User: An exposed tryptophan sits on a helix of the bacterial ribonuclease VapC, at the site where a nanobody is modelled to bind.

The target is: MILIDTSVWISLYRKDKAEIGQKMWALTAANEAALCGQVWVEFVGGFRKKDQRKEYEKLLKAYPFLDTSREAYEKAAEFLANHPRLGAGDAIIAATAVTQKVPLLTLDHDFKVLEKEGLEIISSAP

The starting nanobody is: QVQLVESGGGLVQAGGSLRLSCAASGFTVSDRNMYWYRQAPGKEREWVAAILLLFDSTEYADSVKGRFTISRDNAKNTVYLQMNSLKPEDTAVYYCYVYVGRDYWGQGTQVTVSA

Predicted starting complex, target first:
């Protein structure tokens, strides 16, 4: 399982990076792509139109879902305390990946600082 | 009460064909990503084929590409795996899989390909 960050879902929606489309297709086909609650909120909550939210919720419901535990929230708080420029959403996503022992696929460079905290980041290159 | 029931397995000579069926209940097959996996004796379960919501697409493991076709019949709420040009290496128990809030597996159907 690989946790798919919000930035990747946005890239799919925008169709702005062919290599991300191909990567996500391969991961989805192999049943290796998962998401978490924070990703759901960030991605779906970005659509103002209810019909768009319903469409994307149908897509996301087809993916495995990784729960964010109390331990993950505690870890996220540690990430924020140690890395003050990190956003709370990124901290929660990263902590979910770390506690679930799965790598993260992201286009957001802000996660790089968390590799030393045990976050494994998957390359977006082929 | 999600349930998957595979059928259509059997013994076939190399070069032959089989069609596997996965009858689903408790969800609508057209609303989900549906997958076929297989497990040969002494080996780990491996992905074979998928029919996806993403891009309304299908995809196959390299070892079966061009020989196997995944499809669905929404009226019967059933997913199929058409297996052509079968090889002894295709001998395995074939499983249907879906994610509906959690993982669901069928009980599997045996496919045996004799040389």

How do they meet?

Expert: That tryptophan is the target's Trp25. The binder's CDR2 lies along its helix, while CDR1 and CDR3 reach a second helix and nearby loops. Numbering is sequential along each chain, with no antibody scheme. All structures and binding effects here are computed, not measured, and may be mistaken. Each mutant is compared with the template, the best design so far.

User: The first mutant has L54G and Y99L. Leu54 in CDR2 rests on target Met24, while Tyr99 in CDR3 lies against target Tyr63 and Pro64 and hydrogen-bonds to the Phe65 backbone. Is predicted binding stronger or weaker?

Expert: Much weaker, and no reliable pose emerges. Glycine removes a hydrophobic side chain and leucine lacks tyrosine's ring and hydroxyl, so either edit could be responsible.

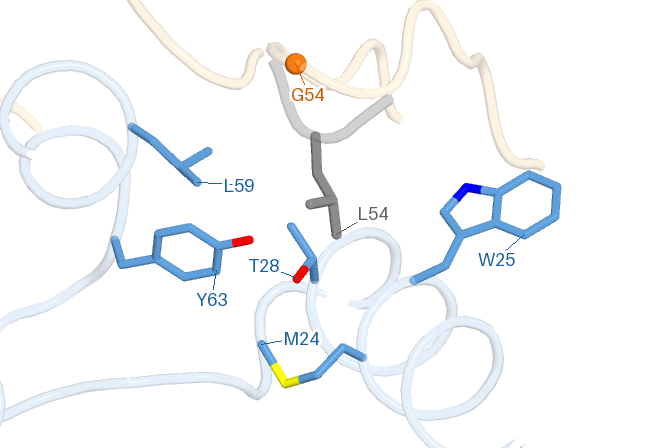
L54G, laid onto the template's pose near target Met24 and Trp25, with the old side chain gray, the new residue orange and target residues blue. Here and below, any dashes link polar atoms that lie close in one sampled model; the text goes by what most predictions agree on, which may be fewer bonds.

User: Next come D31G and Y99V. Asp31 in CDR1 forms a salt bridge with target Lys58, and Tyr99 lies on the target's Pro64 loop. Is modelled binding better, or not?

Expert: It's far worse, with no trustworthy placement. Glycine cannot pair with a charge and valine probably covers less of the loop, but the effects can't be separated.

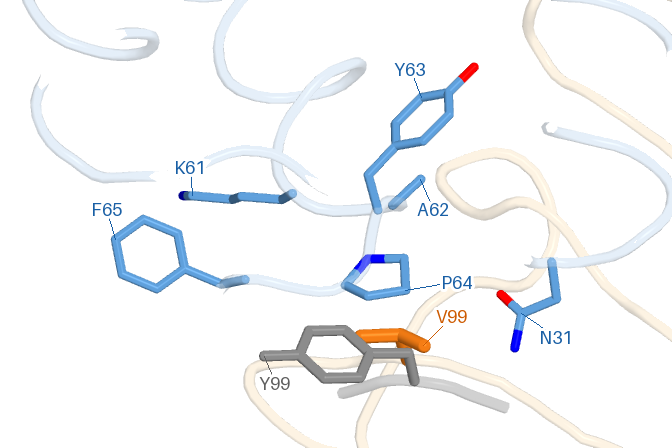
Y99V beside target Tyr63, Pro64 and Phe65.

User: Arg32 in CDR1 hydrogen-bonds to the target's Lys61 backbone, and Asp56 in CDR2 has no steady contact. Briefly: R32G with D56N, and predicted binding?

Expert: The pair improves it and becomes the template. Gly32 only grazes target Ala62, and Asn56 still has no lasting contact. The binder's Leu54 gains packing on target Trp25, while its Ala50 leaves target Ala29. Removing a positive charge near the target's lysines might help, but neither edit is tested alone.

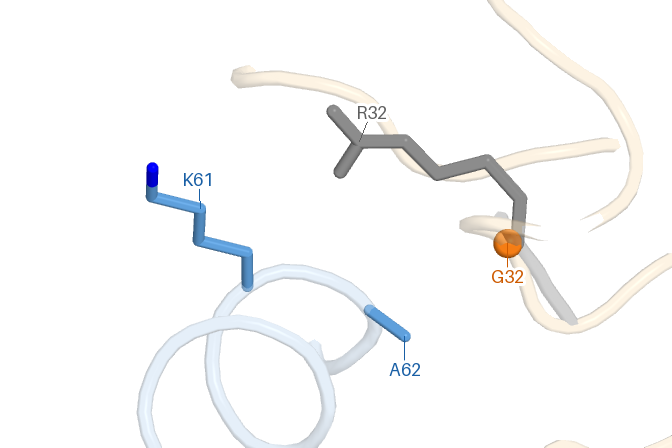
R32G near target Lys61 and Ala62.

User: Glu59 in CDR2 packs against target Trp25 and Ala29. Is the E59Q mutant expected to hold on more tightly?

Expert: Seemingly yes, and E59Q joins the template. Gln59 touches the same residues, and the binder's Ser57 picks up packing on Trp25. A neutral amide is probably easier to bury against this nonpolar patch than a carboxylate.

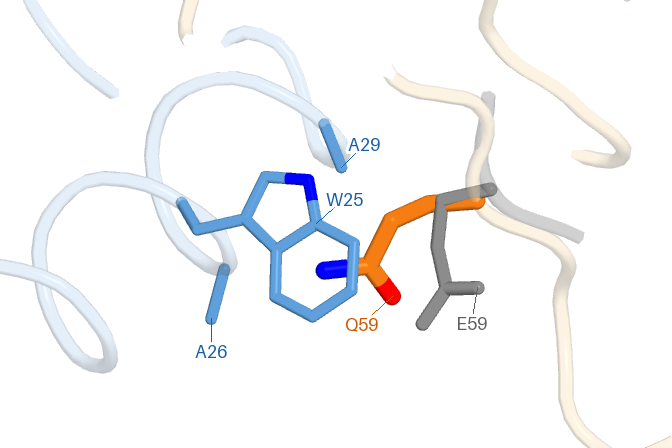
E59Q beside target Trp25, Ala26 and Ala29.

User: Now L53T and S57D, both in CDR2. Leu53 sits against target Lys58 and Leu59, and Ser57 hydrogen-bonds to target Trp25. Does the modelled binder become less sticky?

Expert: Yes, far less, and its pose is uncertain. Threonine offers less hydrophobic surface and aspartate brings charge to the tryptophan; either could be costly.

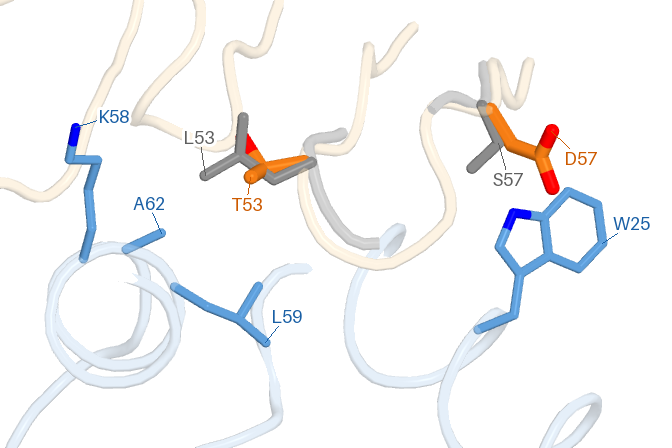
L53T and S57D with target Trp25, Lys58 and Leu59.

User: Leu52 in CDR2 packs on target Thr28 and Ala29. With L52P, is predicted binding stronger or weaker?

Expert: Much weaker. Pro52 keeps those contacts, and the binder's Asn33 gains some with target Thr28 and Ala62. However, binder residues Leu53, Leu54 and Phe55 lose target Lys58, Met24 and Gly21 respectively. Proline's constrained backbone probably reshapes the loop.

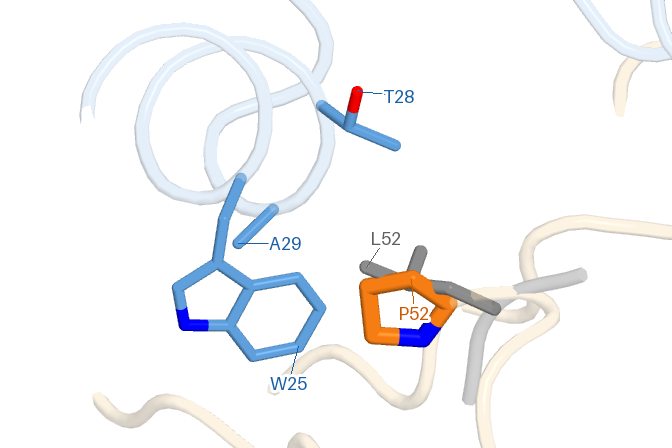
L52P near target Trp25, Thr28 and Ala29.

User: Phe55 in CDR2 covers target Gly21 and Trp25. Is computed binding better after F55L, or not?

Expert: No, it's far worse. Leu55 still touches Trp25 but misses Gly21. The binder's Ser57 also loses its hold on Trp25, and its Leu53 leaves target Lys58. A flat ring may fit this helix surface better than a branched chain.

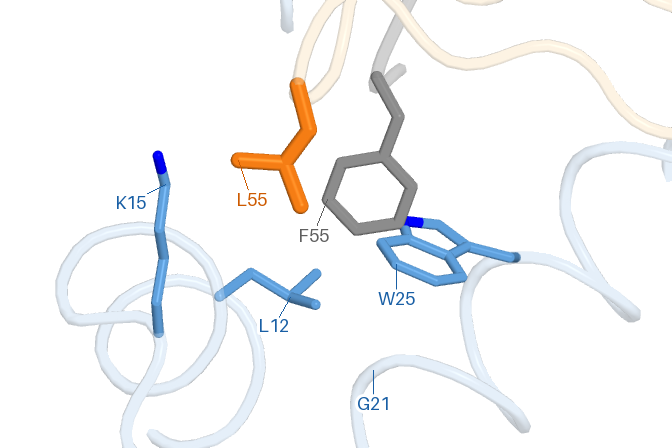
F55L with target Leu12, Gly21 and Trp25.

User: Back to Leu52, on target Thr28 and Ala29. Briefly: L52F and predicted binding?

Expert: It impairs it severely, leaving no dependable pose. The ring may be too bulky for a spot so close to the helix.

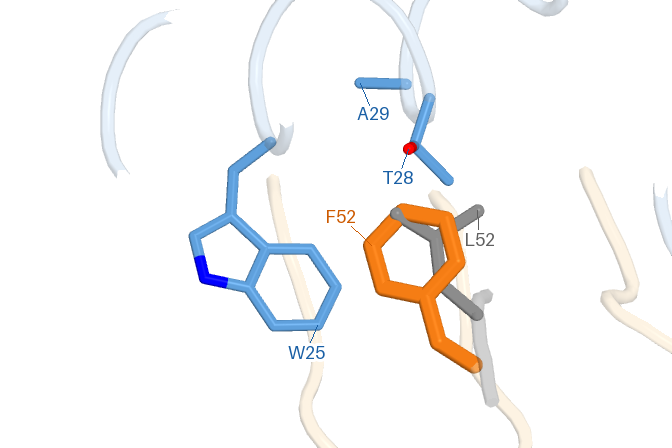
L52F beside target Trp25, Thr28 and Ala29.

User: Take Y35V with L53P. Tyr35 in CDR1 hydrogen-bonds to the target's Thr28 backbone and packs on its Ala29 and Asn31; Leu53 touches target Lys58 and Leu59. Does this mutant hold on more tightly in the model?

Expert: Seemingly not; its grip loosens greatly. Val35 keeps only Ala29, and Pro53 only Leu59. Other contacts shift too: the binder's Asn33 gains target Thr28 and Ala62, but its framework Trp47 loses a hydrogen bond to the Ala29 backbone. The missing tyrosine and a distorted CDR2 are both plausible causes.

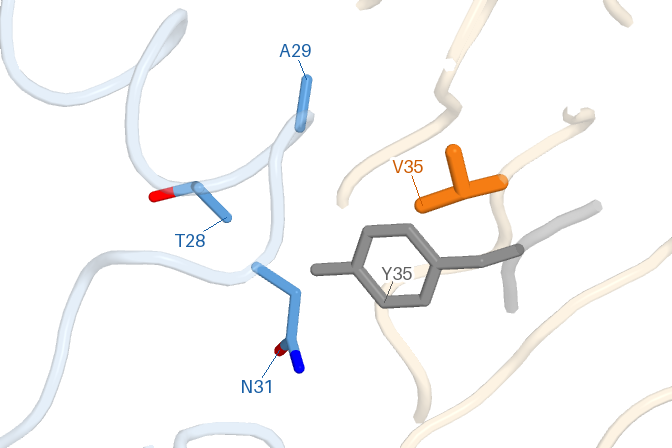
Y35V near target Thr28, Ala29 and Asn31.

User: Next are N33H and L54F. Asn33 in CDR1 brushes target Thr28, Ala62 and Tyr63, and Leu54 rests on target Met24. Is the binder predicted to become less sticky?

Expert: Yes, much less. His33 packs against the residues asparagine only brushed, and the binder's Tyr37 gains a hydrogen bond to target Asn31. Yet Phe54 finds no steady contact, and its neighbours Leu53 and Phe55 lose target Lys58 and Gly21. Either larger side chain might displace CDR2.

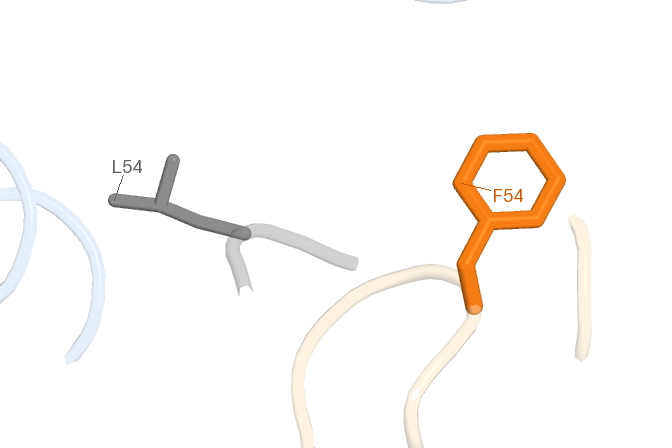
L54F, with the old binder laid onto the new pose and no target residue close enough to draw.

User: Ser57 packs on target Trp25 and hydrogen-bonds to it. Does S57A make predicted binding stronger or weaker?

Expert: Far weaker. Ala57 has no stable contact, and the binder's Leu54 and Phe55 come away from target Met24 and Gly21. Only a hydroxyl is removed, which suggests that its hydrogen bond helps seat the whole loop.

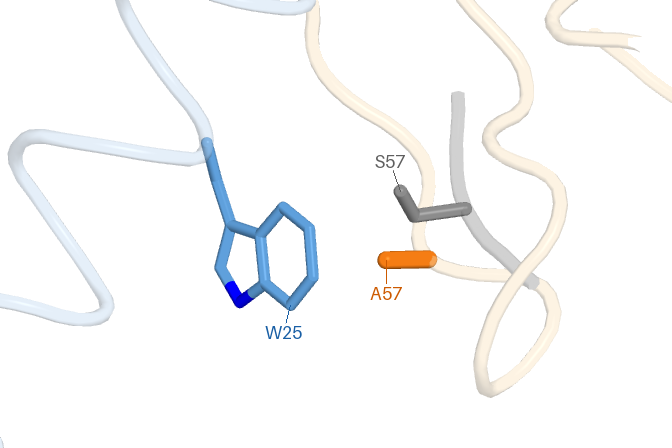
S57A beside target Trp25.

User: Tyr97 in CDR3 packs against target Asn31 and hydrogen-bonds to it. Is modelled binding better after Y97W, or not?

Expert: It's much worse. Trp97 keeps the packing but loses the hydrogen bond, probably because it has no polar group where tyrosine's hydroxyl sits.

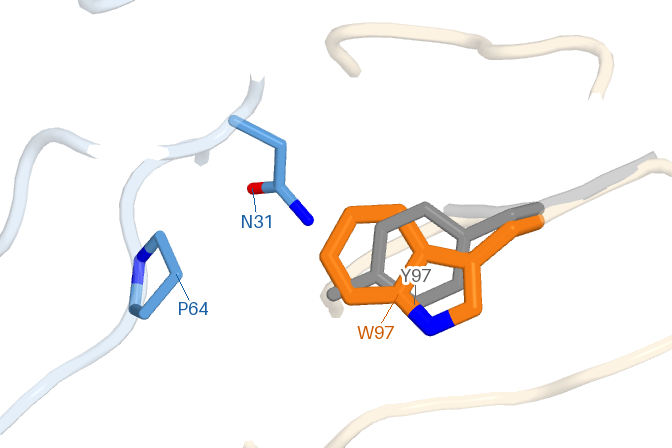
Y97W near target Asn31 and Pro64.

User: Asn33 lightly touches target Thr28, Ala62 and Tyr63, while Tyr35 engages target Thr28, Ala29 and Asn31. Briefly: N33L with Y35S, and predicted binding?

Expert: They impair it badly, and no convincing pose is found. Serine is probably too short to replace tyrosine, though Leu33 may share the blame.

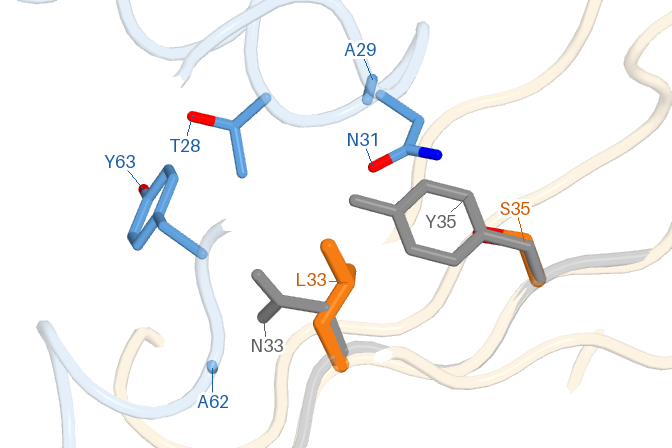
N33L and Y35S, laid onto the template's pose near target Thr28, Ala29, Asn31, Ala62 and Tyr63.

User: The binder's Asp31 forms its salt bridge with target Lys58. Is the D31E mutant expected to hold on more tightly?

Expert: Seemingly not; its grip stays similar, and the template stands. Glu31 only grazes Lys58 and Ala62, and the binder's Leu53 also loses Lys58. The exact salt bridge thus looks dispensable, perhaps because a negative charge remains nearby.

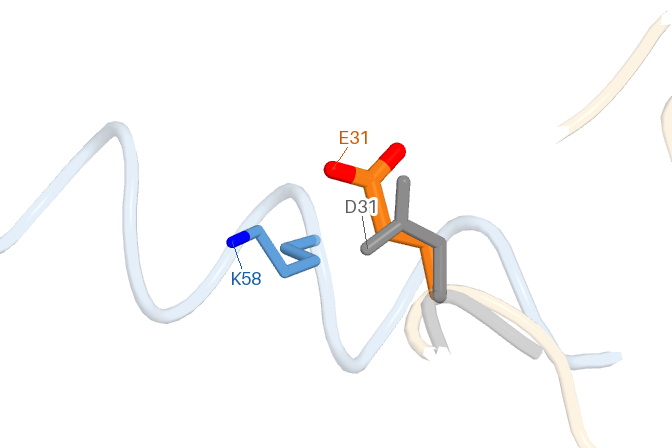
D31E beside target Lys58.

User: Phe55 lies over target Gly21 and Trp25. With F55Y, does the modelled binder become less sticky?

Expert: No, it's about equally sticky, so the template keeps Phe55. Tyr55 packs on Trp25 but loses Gly21. Since leucine also loses Gly21 and fares much worse, the aromatic ring probably matters more than that contact.

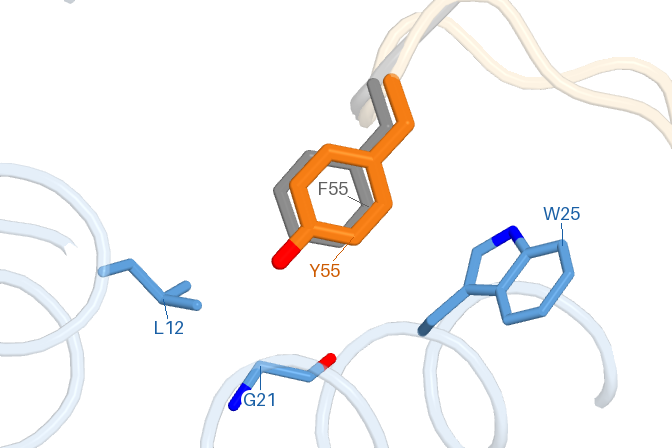
F55Y with target Leu12, Gly21 and Trp25.

User: Consider S57T with Y97Q. Ser57 hydrogen-bonds to target Trp25 and Tyr97 to target Asn31, and each packs on its partner. Is predicted binding stronger or weaker?

Expert: Much weaker. Thr57 keeps the packing without the hydrogen bond, while Gln97 does the reverse. Each position may need both, though this pair can't show which loss costs more.

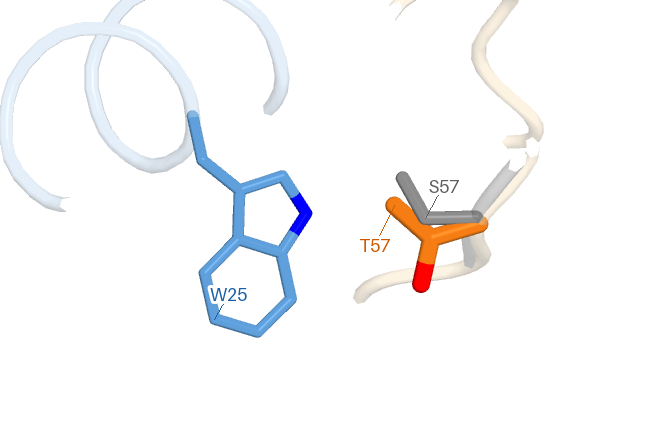
S57T beside target Trp25.

User: Now F55V and Y99M. Phe55 covers target Gly21 and Trp25, and Tyr99 meets target Tyr63, Pro64 and Phe65. Is computed binding better, or not?

Expert: It's far worse, with no settled pose. Both edits remove an aromatic ring. The F55L result suggests valine could be enough to explain it, so methionine's share is unknown.

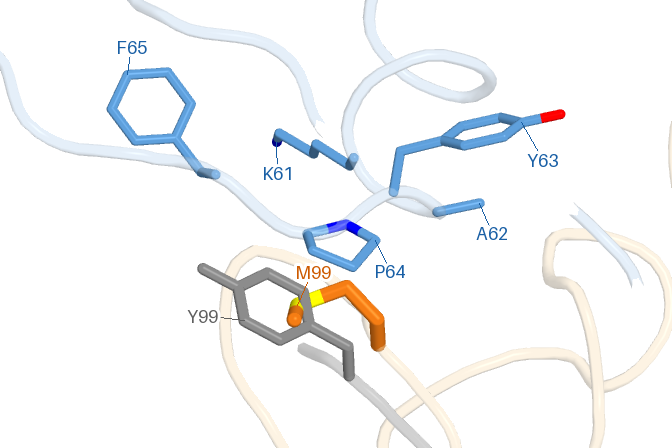
Y99M near target Tyr63, Pro64 and Phe65.

User: Gly32 just skims target Ala62, and Leu52 packs on target Thr28 and Ala29. Briefly: G32Y with L52I, and predicted binding?

Expert: They impair it greatly. Tyr32 packs on Ala62 and Ile52 keeps leucine's contacts, while the binder's Leu53 loses target Lys58. These contacts don't explain so large a drop.

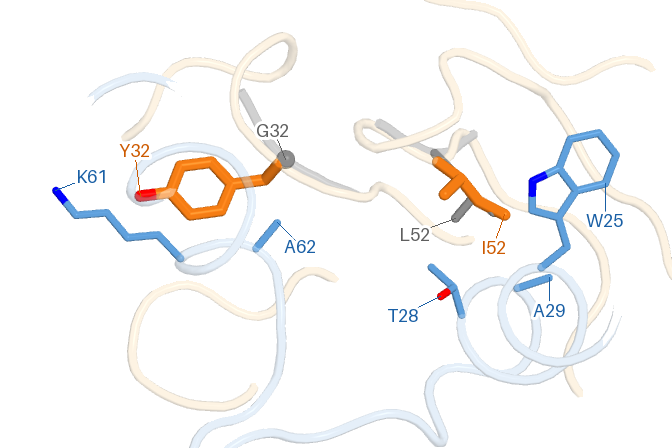
L52I and G32Y with target Thr28, Ala29, Lys61 and Ala62.

User: Which design is best overall, and what does this target want?

Expert: The best carries R32G, D56N and E59Q. It is predicted to bind far better than the start, with moderate confidence in the interface.

Its sequence is: QVQLVESGGGLVQAGGSLRLSCAASGFTVSDGNMYWYRQAPGKEREWVAAILLLFNSTQYADSVKGRFTISRDNAKNTVYLQMNSLKPEDTAVYYCYVYVGRDYWGQGTQVTVSA

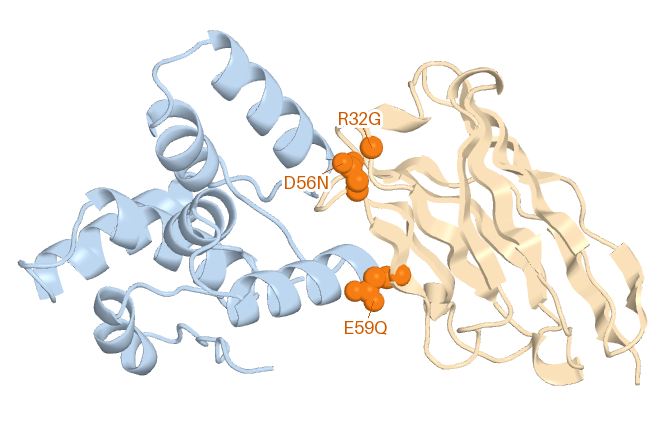
The final complex, with the target pale blue, the binder pale orange and side chains that differ from the start as orange spheres.

The predictions favor a binder that surrounds target Trp25 with an aromatic ring at position 55, a hydrogen-bonding serine at 57 and neutral glutamine rather than glutamate at 59. They favor leucine at binder position 52, against target Thr28 and Ala29, and Tyr97 for both packing and hydrogen bonding at target Asn31. The binder's Trp47, never edited, also holds target Ala29.

Evidence from paired edits supports keeping the binder's Leu53 and Leu54 on target Leu59 and Met24, its Tyr35 at the Thr28 backbone and its Tyr99 along the Pro64 loop. Binder Gly32 and Asn56 are favored as a pair, and either acidic residue serves at 31, near target Lys58. The things to avoid are proline or extra bulk at 52, losing the ring at 55, and replacements that give up the hydrogen bonds at 57 or 97.